Mutating a minibinder against a PD-(D/E)XK endonuclease-like protein

The target is a PD-(D/E)XK endonuclease-like domain-containing protein from Sorangium cellulosum: MPRPDLTVSRGGRVVMVLDTKYRDLAAKEIGDGILYQLSIYGVAFCPAEPAPPVPVVALYPGDASRAEETAVELCAPGRRPIPIYLRPVEWVEASRAVRSAGGRSRAVALAEGWIRAT

The starting binder has 72 residues: NKVTVAEADKARADALKKIDELAGGSPALSGTLKIQVSIGLAARANGREIPSRFTKEIYKIVDLLDYAERVQ

The predicted pose of the binder on its target:
């Protein structure tokens, strides 16, 4: 079983797979190798019907909180489509919030935005 | 229930020291760890469980930051 960096669970069920990338990934610069790696997570965590497919979200440092994410859907024979999102996150703002007295609520608010289902 | 300002400051300093130690001087890894810590904080705030490949150290950091919030 591959081991992603993080999973989000609700009611004991995984509802999202998260992977964090150590480098700046522009949507136009994202190569097939990254999408293939993420598809392996999607296959491994795909639940049996009737549970919905589990999205795979790659989080990477972005320039702004409103930077556009890339969304793709990977199809394989005999499998349900796997939703994959490449999501830029507020790296500098999150770093500042984590370091600051009273910054926990801001860090939580940012992270809630990153892990919402789309 | 509540902790002093000094205890909160120390807990936050200890959390940041652990992040720096794990990052080993890498700005990219330091940033990524803070992303993972922020998600852990959100999971705790919402009663979610988030398993992680960096499990013991990320959870220790989240615990310290949650403790630091008890000052209020």
């Amino acid at each position: 079983m591959p081991r992603p960096d993080l999973t989000v669970s609700r009611g004991g069920r995984v509802v999202m797979v998260l992977d964090t990338k150590y480098r700046d990934l522009a949507a136009k610069e994202i190569g097939d190798g990254i999408l293939y790696q993420l598809s392996i997570y999607g296959v491994a965590f795909c639940p049996a019907e009737p549970a919905p497919p589990v999205p795979v979200v790659a989080l990477y440092p972005g320039d702004a909180s409103r930077a556009e994410e890339t969304a793709v859907e990977l199809c394989a024979p005999g499998r349900r489509p796997i939703p994959i999102y490449l999501r830029p996150v507020e790296w500098v703002e999150a770093s500042r919030a984590v370091r600051s007295a009273g910054g926990r609520s801001r860090a939580v608010a940012l992270a809630e935005g990153w892990i919402r289902a789309t | 229930n509540k902790v002093t300002v000094a205890e909160a400051d120390k807990a936050r300093a200890d959390a940041l020291k652990k992040i720096d130690e794990l990052a080993g001087g890498s700005p990219a890894l330091s940033g990524t760890l803070k992303i993972q810590v922020s998600i852990g904080l959100a999971a705790r705030a919402n009663g979610r469980e988030i398993p992680s490949r960096f499990t013991k150290e990320i959870y220790k950091i989240v615990d310290l930051l949650d403790y630091a919030e008890r000052v209020q």

The binder's second helix lies against a hydrophobic surface that includes target Leu6, Trp91, Val108, Trp114 and Ile115. Bordering it are the positively charged target Arg99 and Arg104 and a target strand running from Leu6 to Arg10. All structures and outcomes here are computed, and none has been checked by experiment. Each design mutates the running best, initially the starting binder, and its mutations carry forward only if it takes over that place.

Design 1. Together, I50F and F54L seem to hurt predicted binding badly. Binder Ile50, in a short strand, only grazes target Thr7, as Phe54 in the following loop does target Asp5. Both mutations keep the side chain hydrophobic but change its shape. The variant cannot be placed reliably on the target, and those light contacts do not explain the loss.

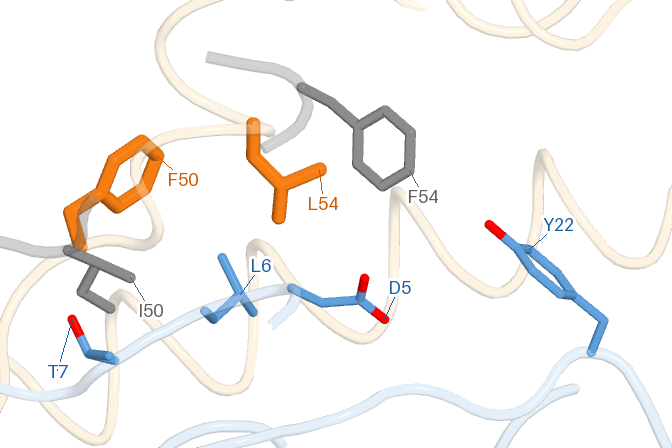
I50F and F54L overlaid on the earlier pose near target Asp5, Leu6 and Thr7, with old side chains gray, new ones orange and target residues blue. Each close-up shows one of several predicted models, with close polar atoms joined by dashes; the text follows the consensus of the predictions, so the two can differ.

Design 2. S38E with R44N makes predicted binding far weaker. In the binder's second helix, Ser38 fits against target Ala107 and Trp114, while Arg44 has no lasting partner. No dependable complex emerges. A larger, charged glutamate plausibly suits that hydrophobic spot poorly, though R44N may contribute.

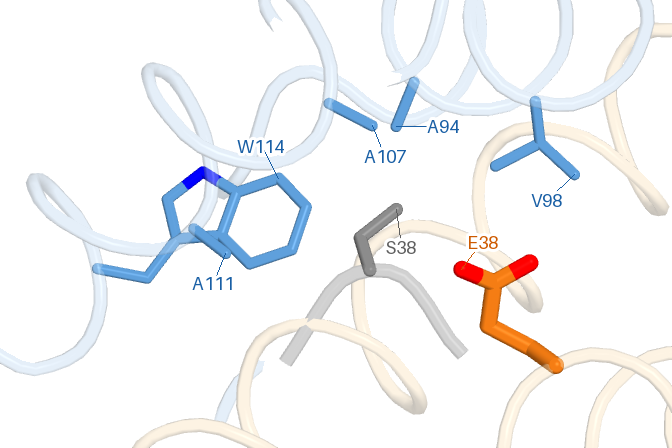
S38E overlaid on the earlier pose among target Val98, Ala107, Ala111 and Trp114.

Design 3. With D66N and E69K in place, the binder is predicted to fall far behind the running best. In its third helix, Asp66 forms a salt bridge with target Arg104, and Glu69 rests against the same arginine. The variant's position is uncertain, but removing both acids and adding a lysine probably turns attraction into repulsion.

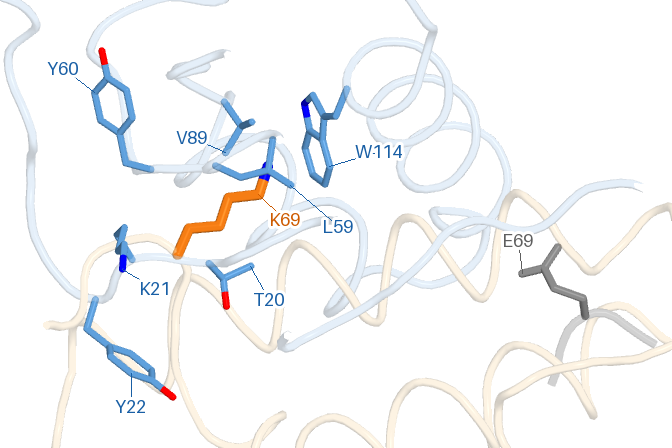
E69K overlaid on the earlier pose, with target Thr20, Lys21, Tyr22 and Trp114 among the residues drawn.

Design 4. For P27E, we'd expect stronger binding than the running best's. Binder Pro27, near the start of the second helix, brushes target Trp91, whereas glutamate makes no consistent contact. Elsewhere, binder Thr32 gains target Trp91, and binder Arg53 loses its salt bridge to target Asp5. The benefit may be indirect, through how the helix settles. P27E carries forward.

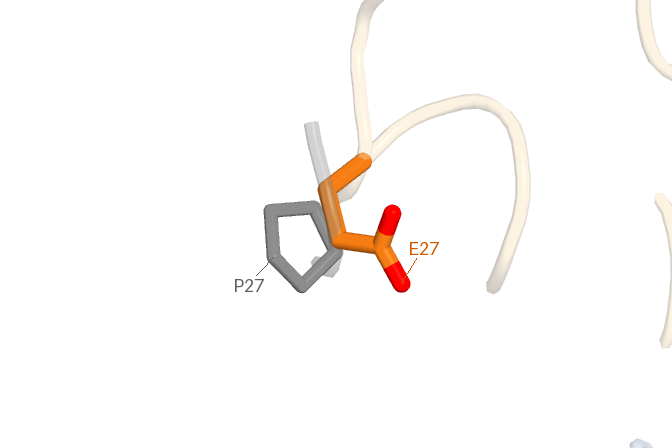
P27E, with no target residue near enough to draw.

Design 5. The computed effect of A42T with E69D is a large loss of binding. Binder Ala42, in the second helix, nestles against target Val108 and Ala111, while binder Glu69 touches target Arg104. Branched threonine may crowd the alanine's space, but with two mutations and no reliable complex, that is tentative.

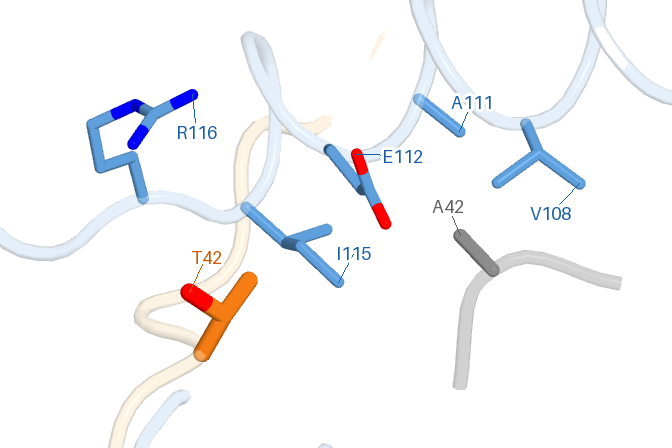
A42T overlaid on the earlier pose near target Val108, Ala111, Glu112 and Ile115.

Design 6. R48N with D66R seems to hurt predicted binding severely. The first mutation removes a binder loop charge close to the like-charged target Arg10. The second replaces the salt-bridge partner of target Arg104 with another arginine. New repulsion may outweigh any relief, although no trustworthy pose is available to show it.

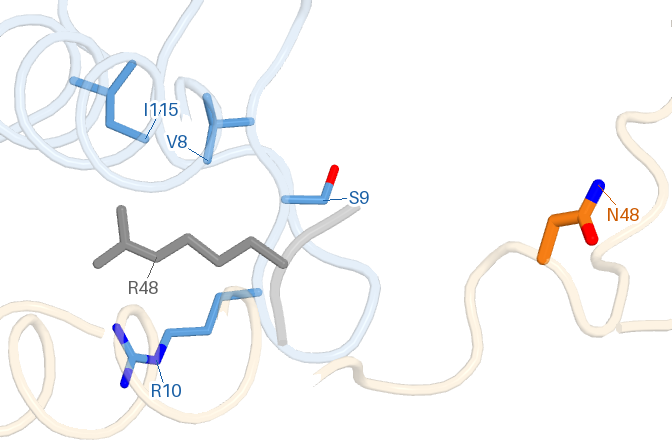
R48N overlaid on the earlier pose near target Val8, Ser9, Arg10 and Ile115.

Design 7. R48L with D66E makes predicted binding stronger. Binder Leu48 lies against target Val8 and Arg10, replacing a like-charge encounter with nonpolar packing. Binder Glu66 keeps its negative charge but only skims target Arg104, without the salt bridge. The contacts point toward the leucine, but neither mutation is tested alone. Both carry forward.

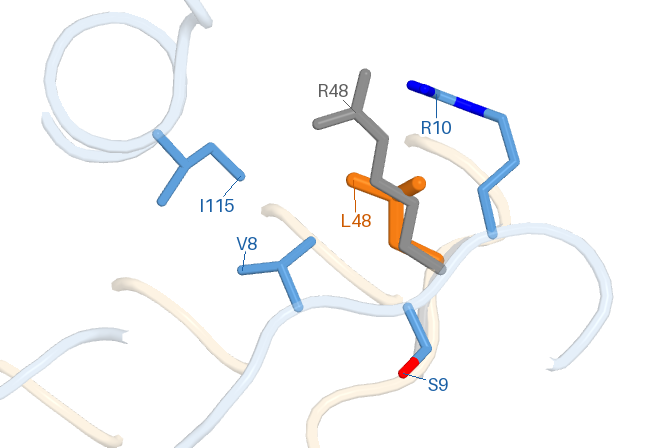
R48L beside target Val8, Ser9, Arg10 and Ile115.

Design 8. With E69D alone, the modelled binder appears to match the running best. Binder Glu69 now hydrogen-bonds to the backbone of target Gly102, and the shorter aspartate trades this for a salt bridge with target Arg104. This tolerance suggests that A42T drives the loss in design 5, although the background differs.

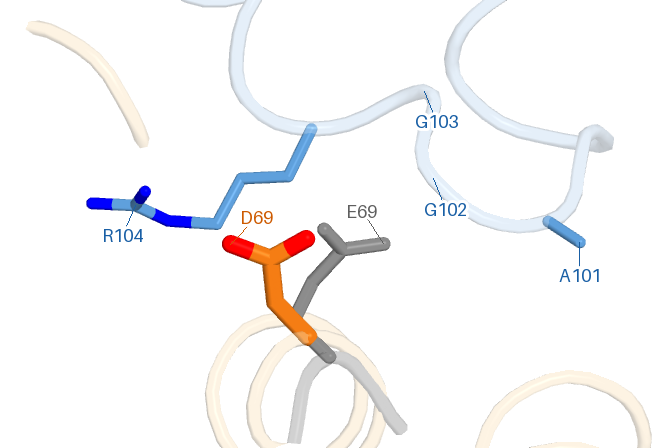
E69D beside target Ala101, Gly102, Gly103 and Arg104.

Design 9. For K34H with P51D, we'd expect binding to improve. Binder Lys34, in the second helix, touches target Ser95 but holds a positive charge near target Arg99. Histidine, usually neutral, hydrogen-bonds to that arginine and also touches target Val98, while binder Asp20 gains a salt bridge to the same arginine. Binder position 51 keeps its backbone hydrogen bond with target Thr7. Relieved repulsion is a plausible reason, though the mutations are not separated. Both carry forward.

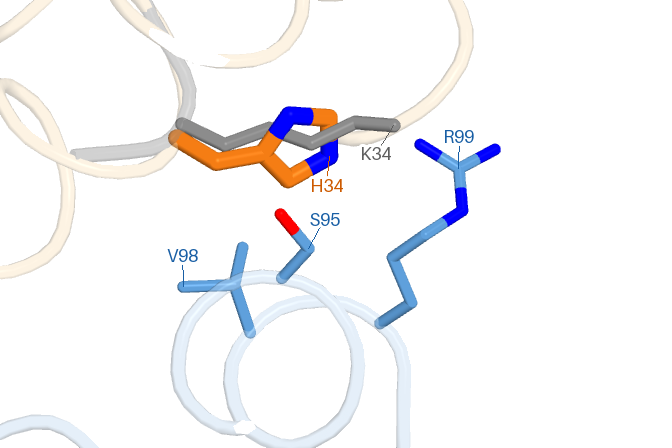
K34H beside target Ser95, Val98 and Arg99.

Design 10. The computed effect of E49K on binding is negligible. In the binder's strand, Glu49 lies against target Ser9 and hydrogen-bonds to the backbone of target Gly11. Lysine loses these contacts but preserves the backbone pairing with Ser9, which may matter more.

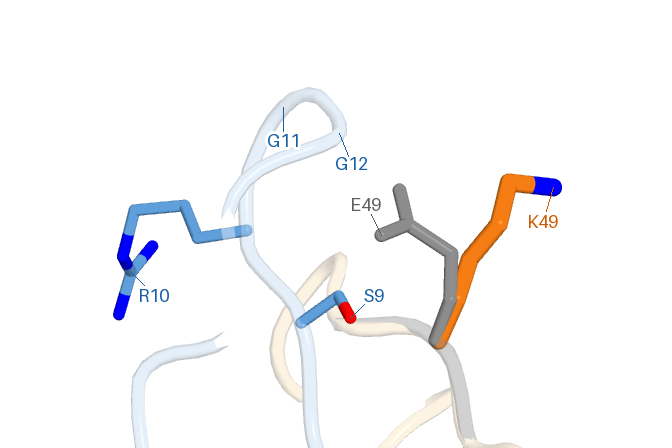
E49K beside target Ser9, Arg10, Gly11 and Gly12.

Design 11. I19V with E49A seems to do little to predicted binding. Binder position 19, in the first helix, swaps a glancing contact with target Val98 for one with target Arg99. Binder Ala49 still pairs with target Ser9 through the backbone, which requires no long side chain.

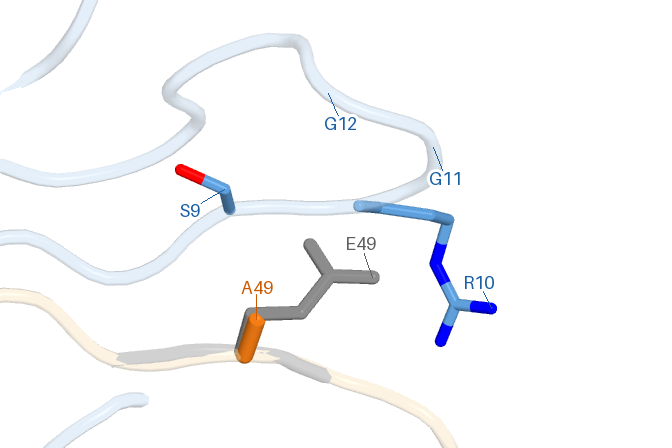
E49A beside target Ser9, Arg10, Gly11 and Gly12.

Design 12. S52H with E69Q makes predicted binding weaker. In the binder's loop, His52 keeps the serine's contact with target Leu6 and adds target Asp5. Binder Gln69 still touches target Arg104 but lacks the charge and the hydrogen bond to target Gly102. Either lost attraction or added loop bulk could be responsible.

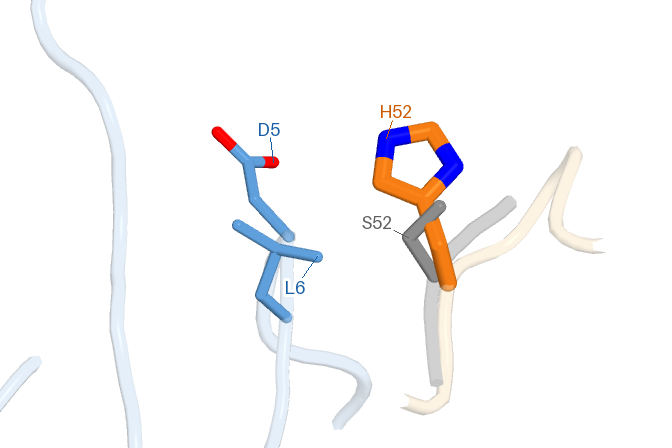
S52H beside target Asp5 and Leu6.

Design 13. With N46H in place, the binder is predicted to roughly equal the running best. Binder Asn46, late in the second helix, hydrogen-bonds to target Glu112. Histidine preserves that bond, and its extra packing against the glutamate brings no evident gain.

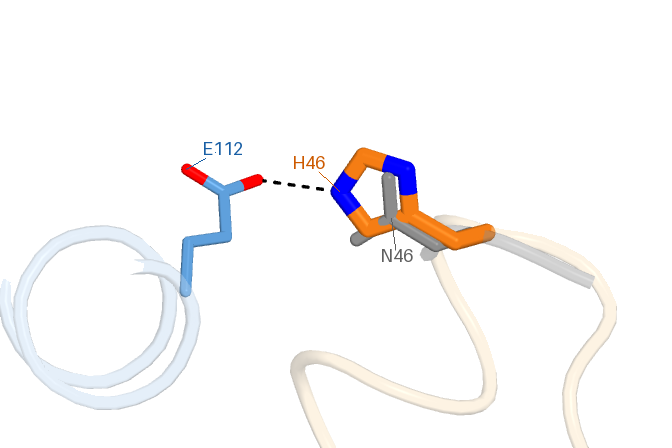
N46H beside target Glu112.

Design 14. For D20G, we'd expect binding on par with the running best's. Glycine removes the salt bridge from the binder's first helix to target Arg99. That bridge seems dispensable, perhaps because water competes well for both charges.

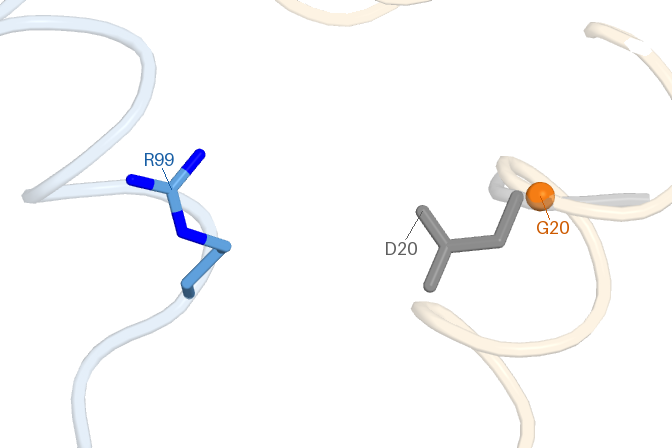
D20G beside target Arg99.

Design 15. L48W leaves computed binding about where it is. Like leucine, binder Trp48 touches target Val8 and Arg10, and it also reaches target Ile115. Meanwhile binder Ile50 loses contact with target Leu6, so gains and losses may cancel.

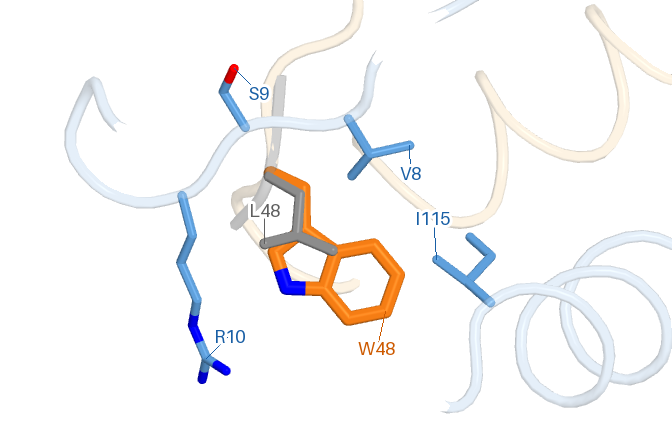
L48W beside target Val8, Ser9, Arg10 and Ile115.

Design 16. L16V with E49P seems to make little difference to predicted binding. In the binder's first helix, the shorter Val16 keeps target Arg99 but loses target Val98. Binder Pro49 retains the backbone bond with target Ser9, presumably through its carbonyl, since proline has no amide hydrogen to donate.

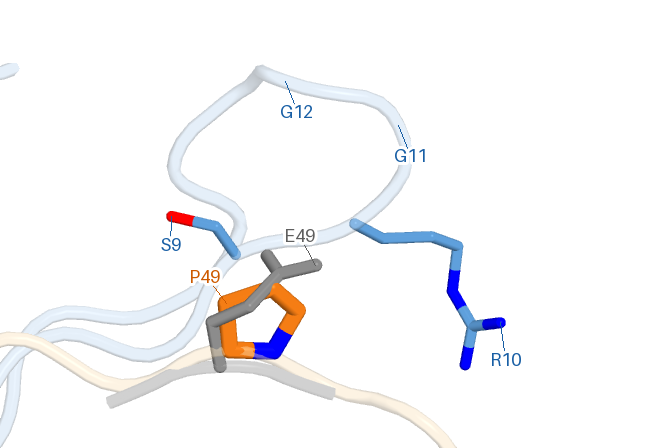
E49P beside target Ser9, Arg10, Gly11 and Gly12.

Design 17. E49I makes predicted binding essentially no different. Binder Ile49 gives up the glutamate's hydrogen bond to target Gly11 and its packing against target Ser9. Backbone pairing with Ser9 survives, as it does for every replacement tried here.

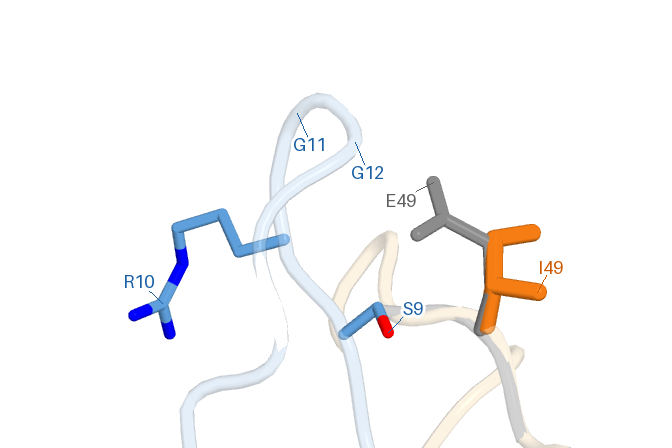
E49I beside target Ser9, Arg10, Gly11 and Gly12.

The overall best is design 9, which carries P27E, K34H, R48L, P51D and D66E. Its interface is modelled with confidence, and its predicted binding is far better than the starting binder's.

Its sequence is: NKVTVAEADKARADALKKIDELAGGSEALSGTLHIQVSIGLAARANGLEIDSRFTKEIYKIVDLLEYAERVQ

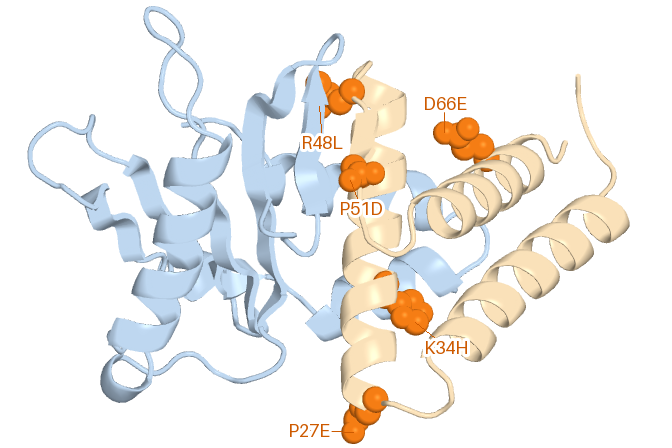
The whole final complex, with the target pale blue, the binder pale orange and side chains that differ from the start as orange spheres.

The predictions favor a binder whose second helix fits the target's hydrophobic surface closely. Binder Ile35 and Ile39, neither of them varied here, together cover target Trp91, Trp114, Leu6 and Ile115. Small side chains appear to suit binder positions 38 and 42, while asparagine or histidine at 46 supplies a hydrogen bond to target Glu112. Binder positions 49 and 51 pair with the target strand through their backbones, and 49 accepts widely different side chains. Glutamate is preferred to proline at binder position 27, despite having no steady partner.

Around the target's arginines, the favored binder has leucine or tryptophan at 48 facing target Arg10, histidine at 34 facing target Arg99, and acids at 66 and 69 near target Arg104. Much of this evidence comes from paired mutations, but it suggests avoiding positive side chains at those four positions, loss of the acids near target Arg104, and added bulk at binder positions 38 and 42.